# Editing a minibinder against a bacterial CheW-like domain

The target is a bacterial CheW-like domain-containing protein, possibly just one domain of it. The binding site is a largely nonpolar surface formed by strands, neighbouring loops and a helix near the C-terminus.

Target sequence: MAVHEPEARQSYLVFACGSSWYAVPADSAAEVVTFPELTRVPGAPAHLLGVFAHRGEVIPVVDMGLLVGGASQSSRRAVLVRLPRGTLALTATTVAGVSPVTGALEPLGSAGVQVHLRGPAKSGPRDVAVIDPEGLFDHLSQGA

Starting binder, a helical minibinder of 63 residues: MSKKRKLKMSEKEILEKIEKYLKNPELLIEMLKNAEDPKAKEEFLIMLEEQVEKQEKEEKEKQ

A model of the two together, with the target as the first chain:
Amino acid sequence: MAVHEPEARQSYLVFACGSSWYAVPADSAAEVVTFPELTRVPGAPAHLLGVFAHRGEVIPVVDMGLLVGGASQSSRRAVLVRLPRGTLALTATTVAGVSPVTGALEPLGSAGVQVHLRGPAKSGPRDVAVIDPEGLFDHLSQGA
Amino acid sequence: MSKKRKLKMSEKEILEKIEKYLKNPELLIEMLKNAEDPKAKEEFLIMLEEQVEKQEKEEKEKQ
């Protein structure tokens, strides 16, 4: 079957941080949590708020607002994104649930974190940026 | 819990056990490599040590 539109079977967990909407592949989205007090990471970029222990993992919490060059949203909630190499927590102010996403899914920029965000894309009436979780993990692993 | 804890392991030992027992070893190692504040680095190392010890104990209890 042709790939002229995103497949109806591919589902995403859709969430917001502030006024910006994001989508992660549903098969990578493990759960939504309220994270506890974080342990600071010395020398880390501002968008890496800290880490917490969860089910035998040390999970970094990424402020999505700060990550994309915007304002911090002071959320204690996060979407956990599970990857073979580990789990990331992405801050969320609103979680909309699982739905299909349609769009071009091309990198939103040519450098930095924008290489790992895809679009233009929609979840129903919402404009969303589709996160490439492996790319985001690589970005963070290189000190960014 | 809220009590101050001292490190039992050296940084080298912690790094070796992160790779054996924890996920995210690359990211955690990078965070440690960039740590310059000795007090904050010690706090981070203490947390990592606790998680390694917990996973090590759980592996023993599977017998």
């Amino acid at each position: 079957m042709a790939v002229h539109e995103p497949e109806a079977r591919q589902s995403y967990l859709v969430f917001a941080c502030g006024s910006s909407w994001y989508a992660v592949p549903a098969d990578s989205a493990a759960e939504v949590v309220t994270f506890p007090e974080l342990t600071r990471v010395p020398g880390a970029p501002a968008h890496l708020l800290g880490v917490f222990a969860h089910r035998g993992e040390v999970i970094p919490v990424v402020d999505m607002g700060l990550l994309v060059g915007g304002a911090s949203q002071s959320s204690r909630r996060a979407v956990l994104v599970r990857l073979p190499r580990g789990t990331l927590a992405l801050t969320a102010t609103t979680v909309a649930g699982v739905s299909p996403v349609t769009g071009a899914l091309e990198p939103l920029g040519s450098a930095g974190v924008q290489v790992h965000l895809r679009g233009p894309a929609k979840s129903g009436p919402r404009d969303v940026a589709v996160i490439d979780p492996e790319g985001l993990f690589d970005h963070l692993s290189q000190g960014a | 819990m809220s009590k101050k804890r001292k490190l039992k392991m050296s940084e080298k030992e912690i790094l070796e056990k992160i790779e054996k027992y924890l996920k995210n070893p690359e990211l955690l190692i990078e965070m440690l490599k960039n740590a310059e504040d000795p007090k904050a680095k010690e706090e981070f190392l203490i947390m990592l040590e606790e998680q390694v010890e917990k996973q090590e104990k759980e592996e023993k209890e599977k017998q």

All structures and binding changes here are computed predictions, not lab measurements. Each trial makes one edit to the parent sequence, meaning the best design so far, and is compared with it.

## 1. p.Met47Phe

Met47, in the binder's third helix, rests against target Thr39, Val51, Phe52, Ala53 and Val58. In the p.Met47Phe variant, predicted recognition of the target improves over the parent sequence.

Phenylalanine keeps the same partners, although binder Leu48 loses contact with target Val58. A broad, rigid ring probably covers this nonpolar patch better than flexible methionine. The edit is carried forward.

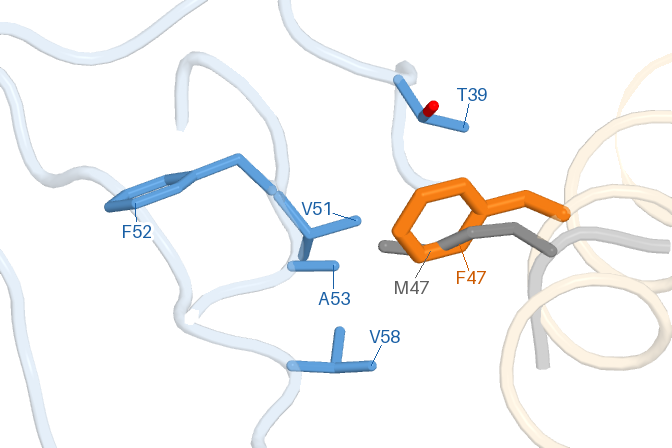
The p.Met47Phe site with target Thr39, Val51, Phe52, Ala53 and Val58, showing the old side chain in gray, the new one in orange and target residues in blue. Each close-up shows one of several predicted models, with close polar atoms joined by dashes; only those that persist from model to model count as bonds in the text.

## 2. p.Lys23Tyr

Lys23 sits in the binder loop before the second helix and lies against target Glu57. The predicted direction for binding with p.Lys23Tyr is downward.

Tyrosine still reaches Glu57, but it has no positive charge to complement that acid, which may explain the loss. Lys23 stays.

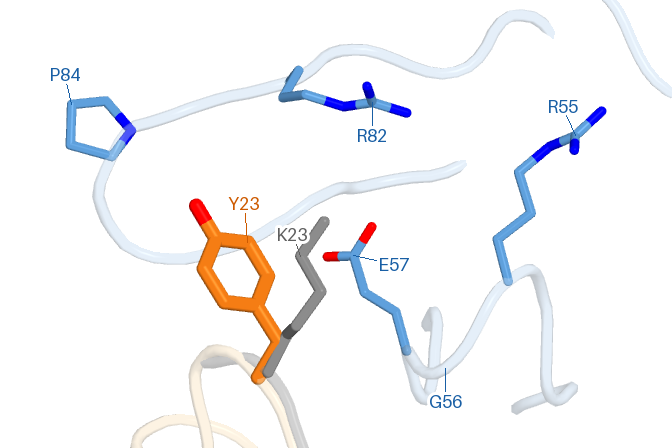
The p.Lys23Tyr edit near target Arg55, Gly56, Glu57, Arg82 and Pro84.

## 3. p.Leu22Trp

Leu22, in the same binder loop, only grazes target Val58. If p.Leu22Trp is applied, binding is expected to fall sharply.

The variant has no reliably modelled binding arrangement, so its contacts cannot be interpreted. The large indole may simply not fit beside this loop. The edit is dropped.

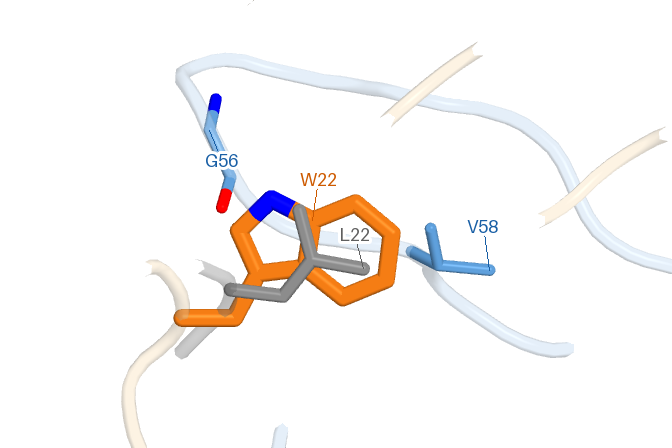
The p.Leu22Trp edit with target Gly56 and Val58.

## 4. p.Glu26Tyr

Glu26, in the binder's second helix, makes marginal contact with target Arg85. Variant p.Glu26Tyr comes out at about parity in predicted affinity.

The tyrosine settles against target Phe137, and binder Met31 picks up target Pro60. The new aromatic contact may only compensate for removing an acid near Arg85. The parent sequence is unchanged.

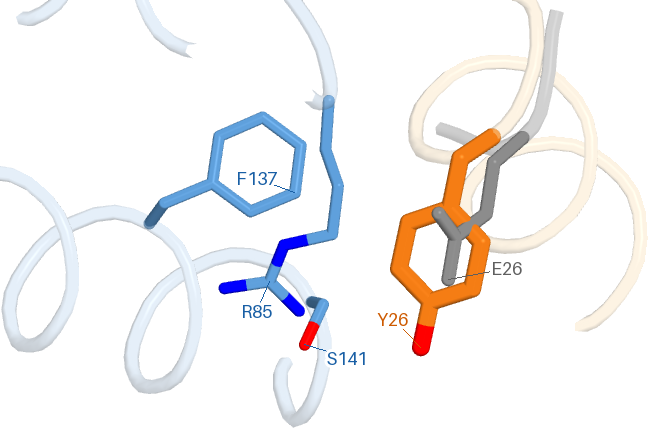
The p.Glu26Tyr edit with target Arg85, Phe137 and Ser141.

## 5. p.Lys41Arg

Lys41, in the binder's third helix, brushes target Pro42. The p.Lys41Arg edit disfavors binding in the prediction.

Arginine finds no consistent partner on the target, while binder Met31 gains contact with target Pro60. The charge is conserved, so side-chain shape may matter, but these small contact changes do not clearly explain the result. Lys41 stays.

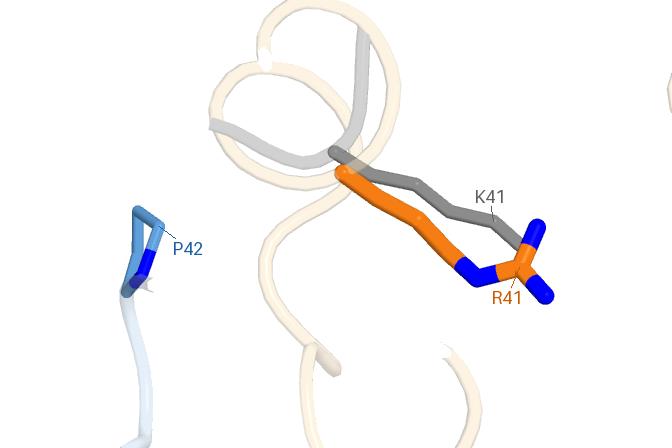
The p.Lys41Arg edit with target Pro42.

## 6. p.Gln51Lys

Further along the binder's third helix, Gln51 lightly touches target Ala53 and Val58. With p.Gln51Lys, modelled recognition of the target is poorer than in the parent sequence.

Lysine leans on Ala53 and no longer reaches Val58. A charge is probably less welcome than a neutral amide at the edge of this nonpolar patch. The edit is not kept.

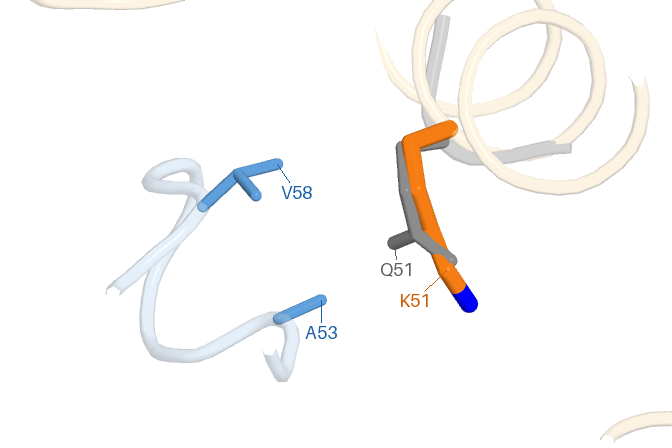
The p.Gln51Lys edit with target Ala53 and Val58.

## 7. p.Glu30Lys

Glu30, in the binder's second helix, has no persistent contact with the target. For p.Glu30Lys, computed binding shows no clear move in either direction.

Lysine just reaches target Ser141, and binder Met31 loses target Val51. Tolerance of a charge reversal suggests that this position is mostly exposed to solvent. Glu30 remains.

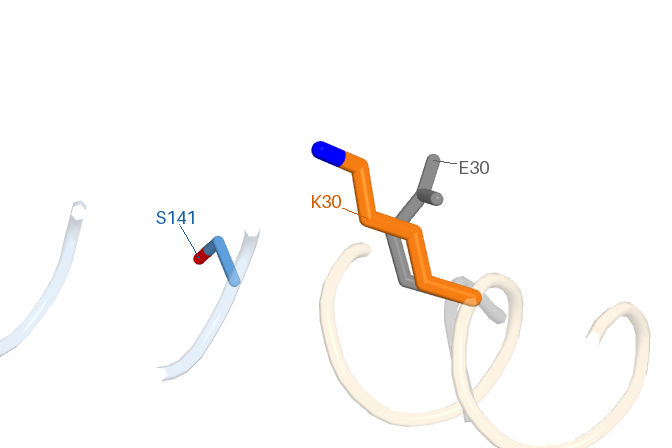
The p.Glu30Lys edit with target Ser141.

## 8. p.Lys41Glu

This trial returns to binder Lys41 and its light touch on target Pro42. Apply p.Lys41Glu, and binding is predicted to go down.

Glutamate sits more firmly against Pro42, so closer contact alone is not enough. Both an acid and another base fare worse than lysine, which argues against a simple charge rule, and the contacts leave the cause unclear. Lys41 is retained.

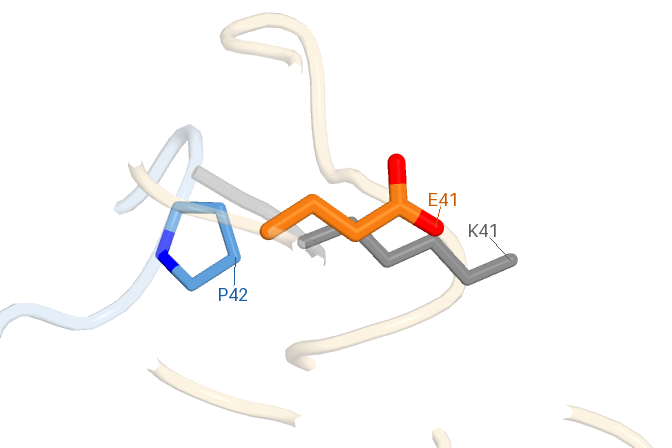
The p.Lys41Glu edit with target Pro42.

## 9. p.Phe47Gln

Binder Phe47 covers target Thr39, Val51, Phe52, Ala53 and Val58. Variant p.Phe47Gln gives a loss in predicted affinity.

Glutamine holds on to Thr39 alone, and binder Met31 also loses target Val51. A polar amide is likely a poor substitute for a ring on this hydrophobic surface. Phe47 stays.

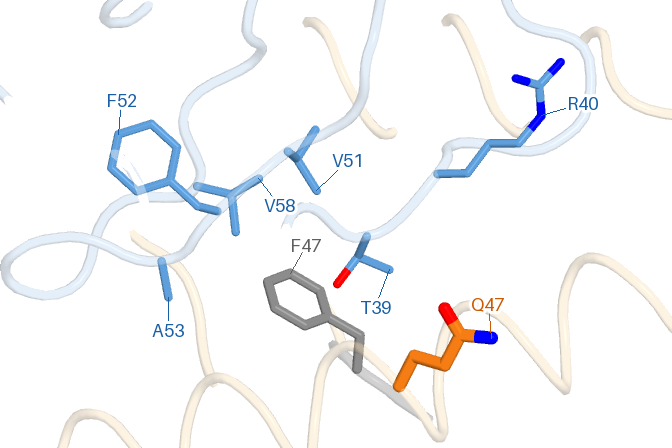
The p.Phe47Gln edit with target Thr39, Arg40, Val51, Phe52, Ala53 and Val58.

## 10. p.Phe47Val

The same binder ring, spanning the target patch from Thr39 to Val58, now becomes a small branched side chain. In the model, p.Phe47Val disfavors binding.

Valine contacts Thr39 and Val58 but misses Val51, Phe52 and Ala53. Binder Ala35 and Phe44 also lose target Pro42. Taken with methionine and glutamine, this suggests that the position needs size as well as hydrophobicity. The parent sequence keeps Phe47.

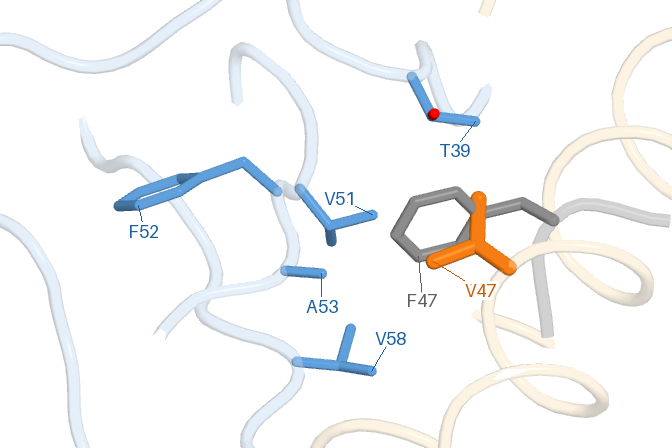
The p.Phe47Val edit with target Thr39, Val51, Phe52, Ala53 and Val58.

## 11. p.Leu22Asp

Binder Leu22 has only its glancing contact with target Val58. The p.Leu22Asp variant is predicted to recognize the target less well than the parent sequence.

Aspartate forms a hydrogen bond to the Val58 backbone, while binder Met31 loses target Val51. That bond probably does not repay the cost of placing an acid beside a nonpolar side chain and close to target Glu57. The edit is discarded.

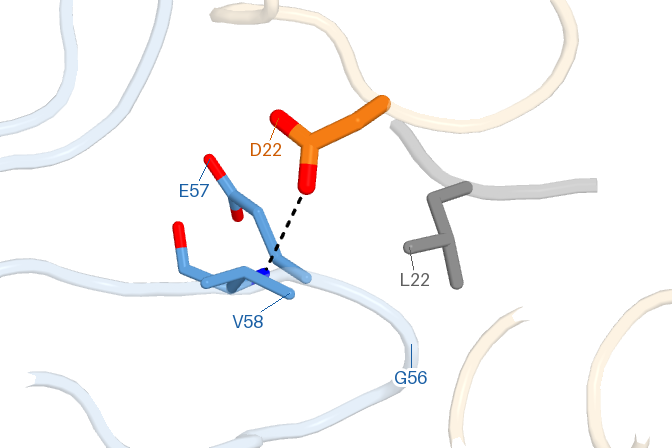
The p.Leu22Asp edit with target Gly56, Glu57 and Val58.

## 12. p.Leu22Ile

Here binder Leu22, still just within reach of target Val58, is replaced by its isomer. The expected direction for binding with p.Leu22Ile is upward.

Isoleucine skims target Gly56, Glu57 and Val58. Its neighbour, binder Lys23, gains a hydrogen bond to the target's Arg55 backbone and contact with Gly56, and binder Met31 gains target Pro60.

The benefit looks indirect: a compact, beta-branched side chain may seat the loop better, without the bulk of tryptophan or the charge of aspartate. The edit joins Phe47 in the parent sequence.

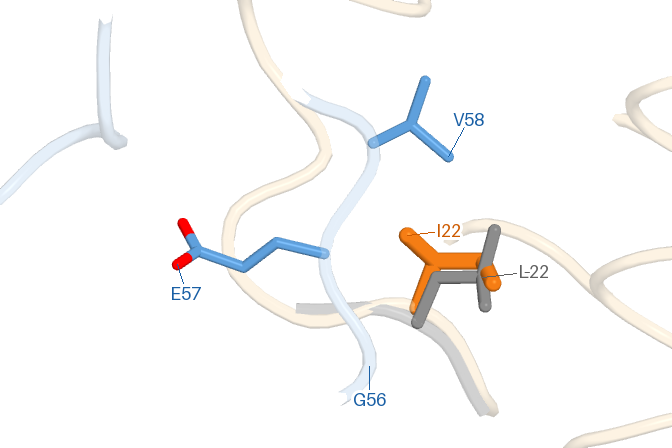
The p.Leu22Ile edit with target Gly56, Glu57 and Val58.

## 13. p.Ala40Glu

Ala40, early in the binder's third helix, rests on target Pro42. If p.Ala40Glu is applied, predicted binding stays about flat.

Glutamate keeps the Pro42 contact, while binder Leu27 loses target Leu140 and binder Met31 loses target Leu48. The carboxylate can presumably point into solvent at this edge of the interface. Ala40 remains.

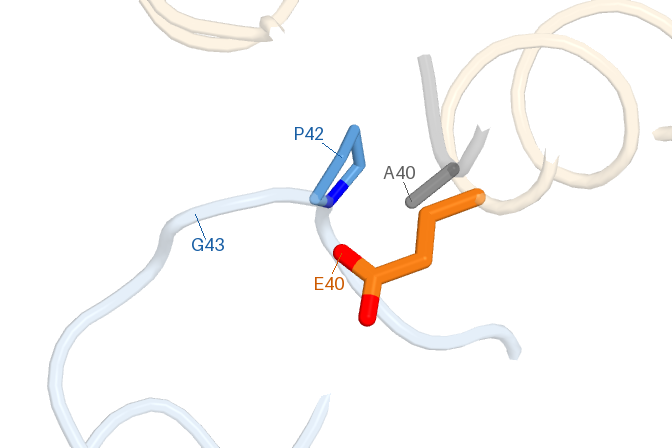
The p.Ala40Glu edit with target Pro42 and Gly43.

## 14. p.Ala35Leu

Ala35, in the loop between the binder's second and third helices, also lies against target Pro42. Variant p.Ala35Leu shows a large loss in predicted affinity.

Leucine contacts target Val41 and Gly43 instead. Binder Met31 loses target Val51 and Pro60, and binder Phe44 loses Pro42, although binder Gln51 gains target Val58. Such widespread changes suggest that the longer side chain pushes the binder out of position. The edit is dropped.

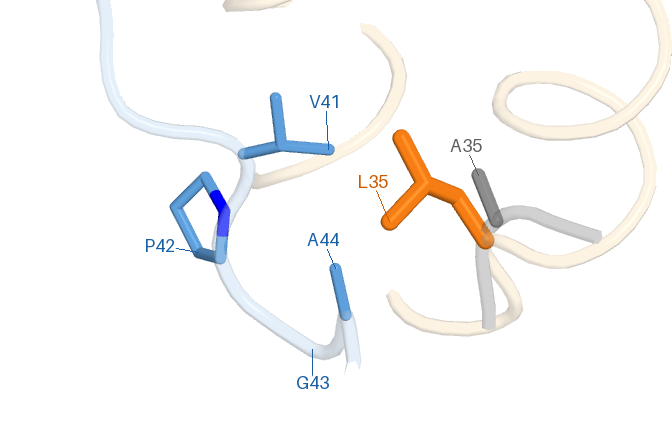
The p.Ala35Leu edit with target Val41, Pro42, Gly43 and Ala44.

## 15. p.Ala35Val

Binder Ala35, next to target Pro42, now takes a smaller step up in size. The p.Ala35Val edit has a roughly neutral influence on computed binding.

Valine preserves the Pro42 contact, though binder Lys23 loses target Glu57 and binder Met31 loses target Pro60. There seems to be room for a short branch here, but not for leucine's reach. Ala35 stays.

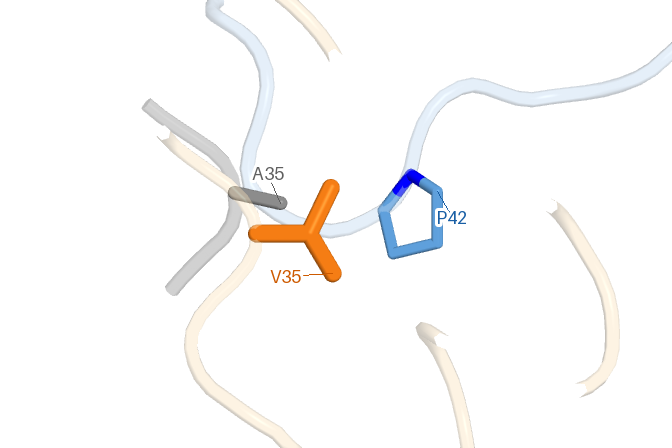
The p.Ala35Val edit with target Pro42.

## 16. p.Asn34Tyr

Asn34, at the end of the binder's second helix, makes faint contact with target Pro42 and Gly143. In the p.Asn34Tyr variant, predicted recognition is improved over the parent sequence.

Tyrosine nestles against target Val41, Gly43, Ala44, Leu48 and Gly143, and hydrogen bonds to the Leu140 backbone. Binder Glu26 gains target Phe137, while binder Ala40 loses Pro42. The ring likely fills space that asparagine leaves open, with its hydroxyl providing a polar anchor. The edit is kept.

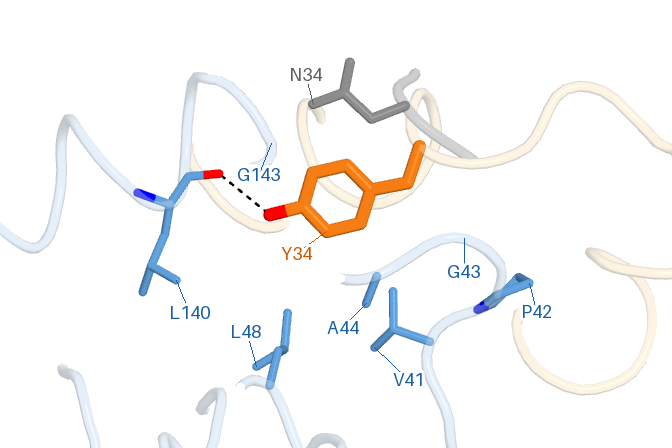
The p.Asn34Tyr edit with target Val41, Pro42, Gly43, Ala44, Leu48, Leu140 and Gly143.

## What this target wants from a binder

The best design overall is p.Leu22Ile + p.Asn34Tyr + p.Met47Phe. Its interface is modelled with confidence, and it is predicted to bind far better than the starting binder.

Final sequence: MSKKRKLKMSEKEILEKIEKYIKNPELLIEMLKYAEDPKAKEEFLIFLEEQVEKQEKEEKEKQ

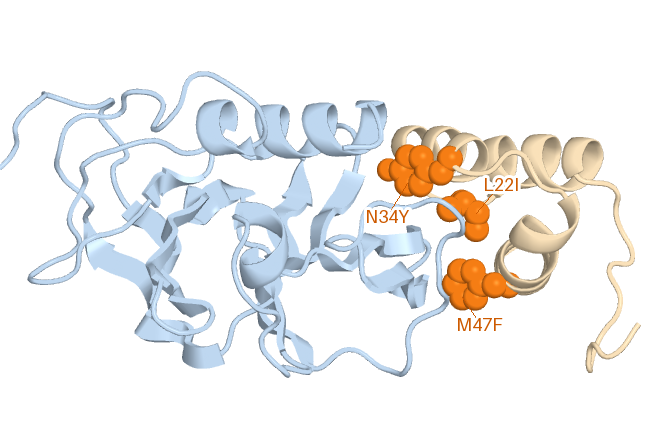
The whole final complex, with the target in pale blue, the binder in pale orange and the side chains that differ from the start as orange spheres.

The predictions favor aromatic side chains in two places: binder Phe47 over target Thr39, Val51, Phe52 and Val58, and binder Tyr34 between the target's Val41 to Leu48 loop and its C-terminal end. Binder Leu27, Leu28, Met31 and Phe44 complete the nonpolar face, although no trial tests them.

In the binder's loop, the predictions favor isoleucine at 22 and lysine at 23, which hydrogen bonds to the target backbone at Arg55 and Gly56. Nearby in the final model, binder Asn24 hydrogen bonds to target Glu57, and binder Glu26 forms a salt bridge with target Arg85. Binder position 35 suits a small side chain, alanine or valine, while Lys41 and Gln51 outperform the replacements tried. Positions 26, 30 and 40 each tolerate a change without predicted benefit.

The predictions argue against bulk or an acid at binder position 22, a long side chain at 35, and a small or polar one at 47. They favor side chains that fill nonpolar space on the target while leaving the rest of the interface seated.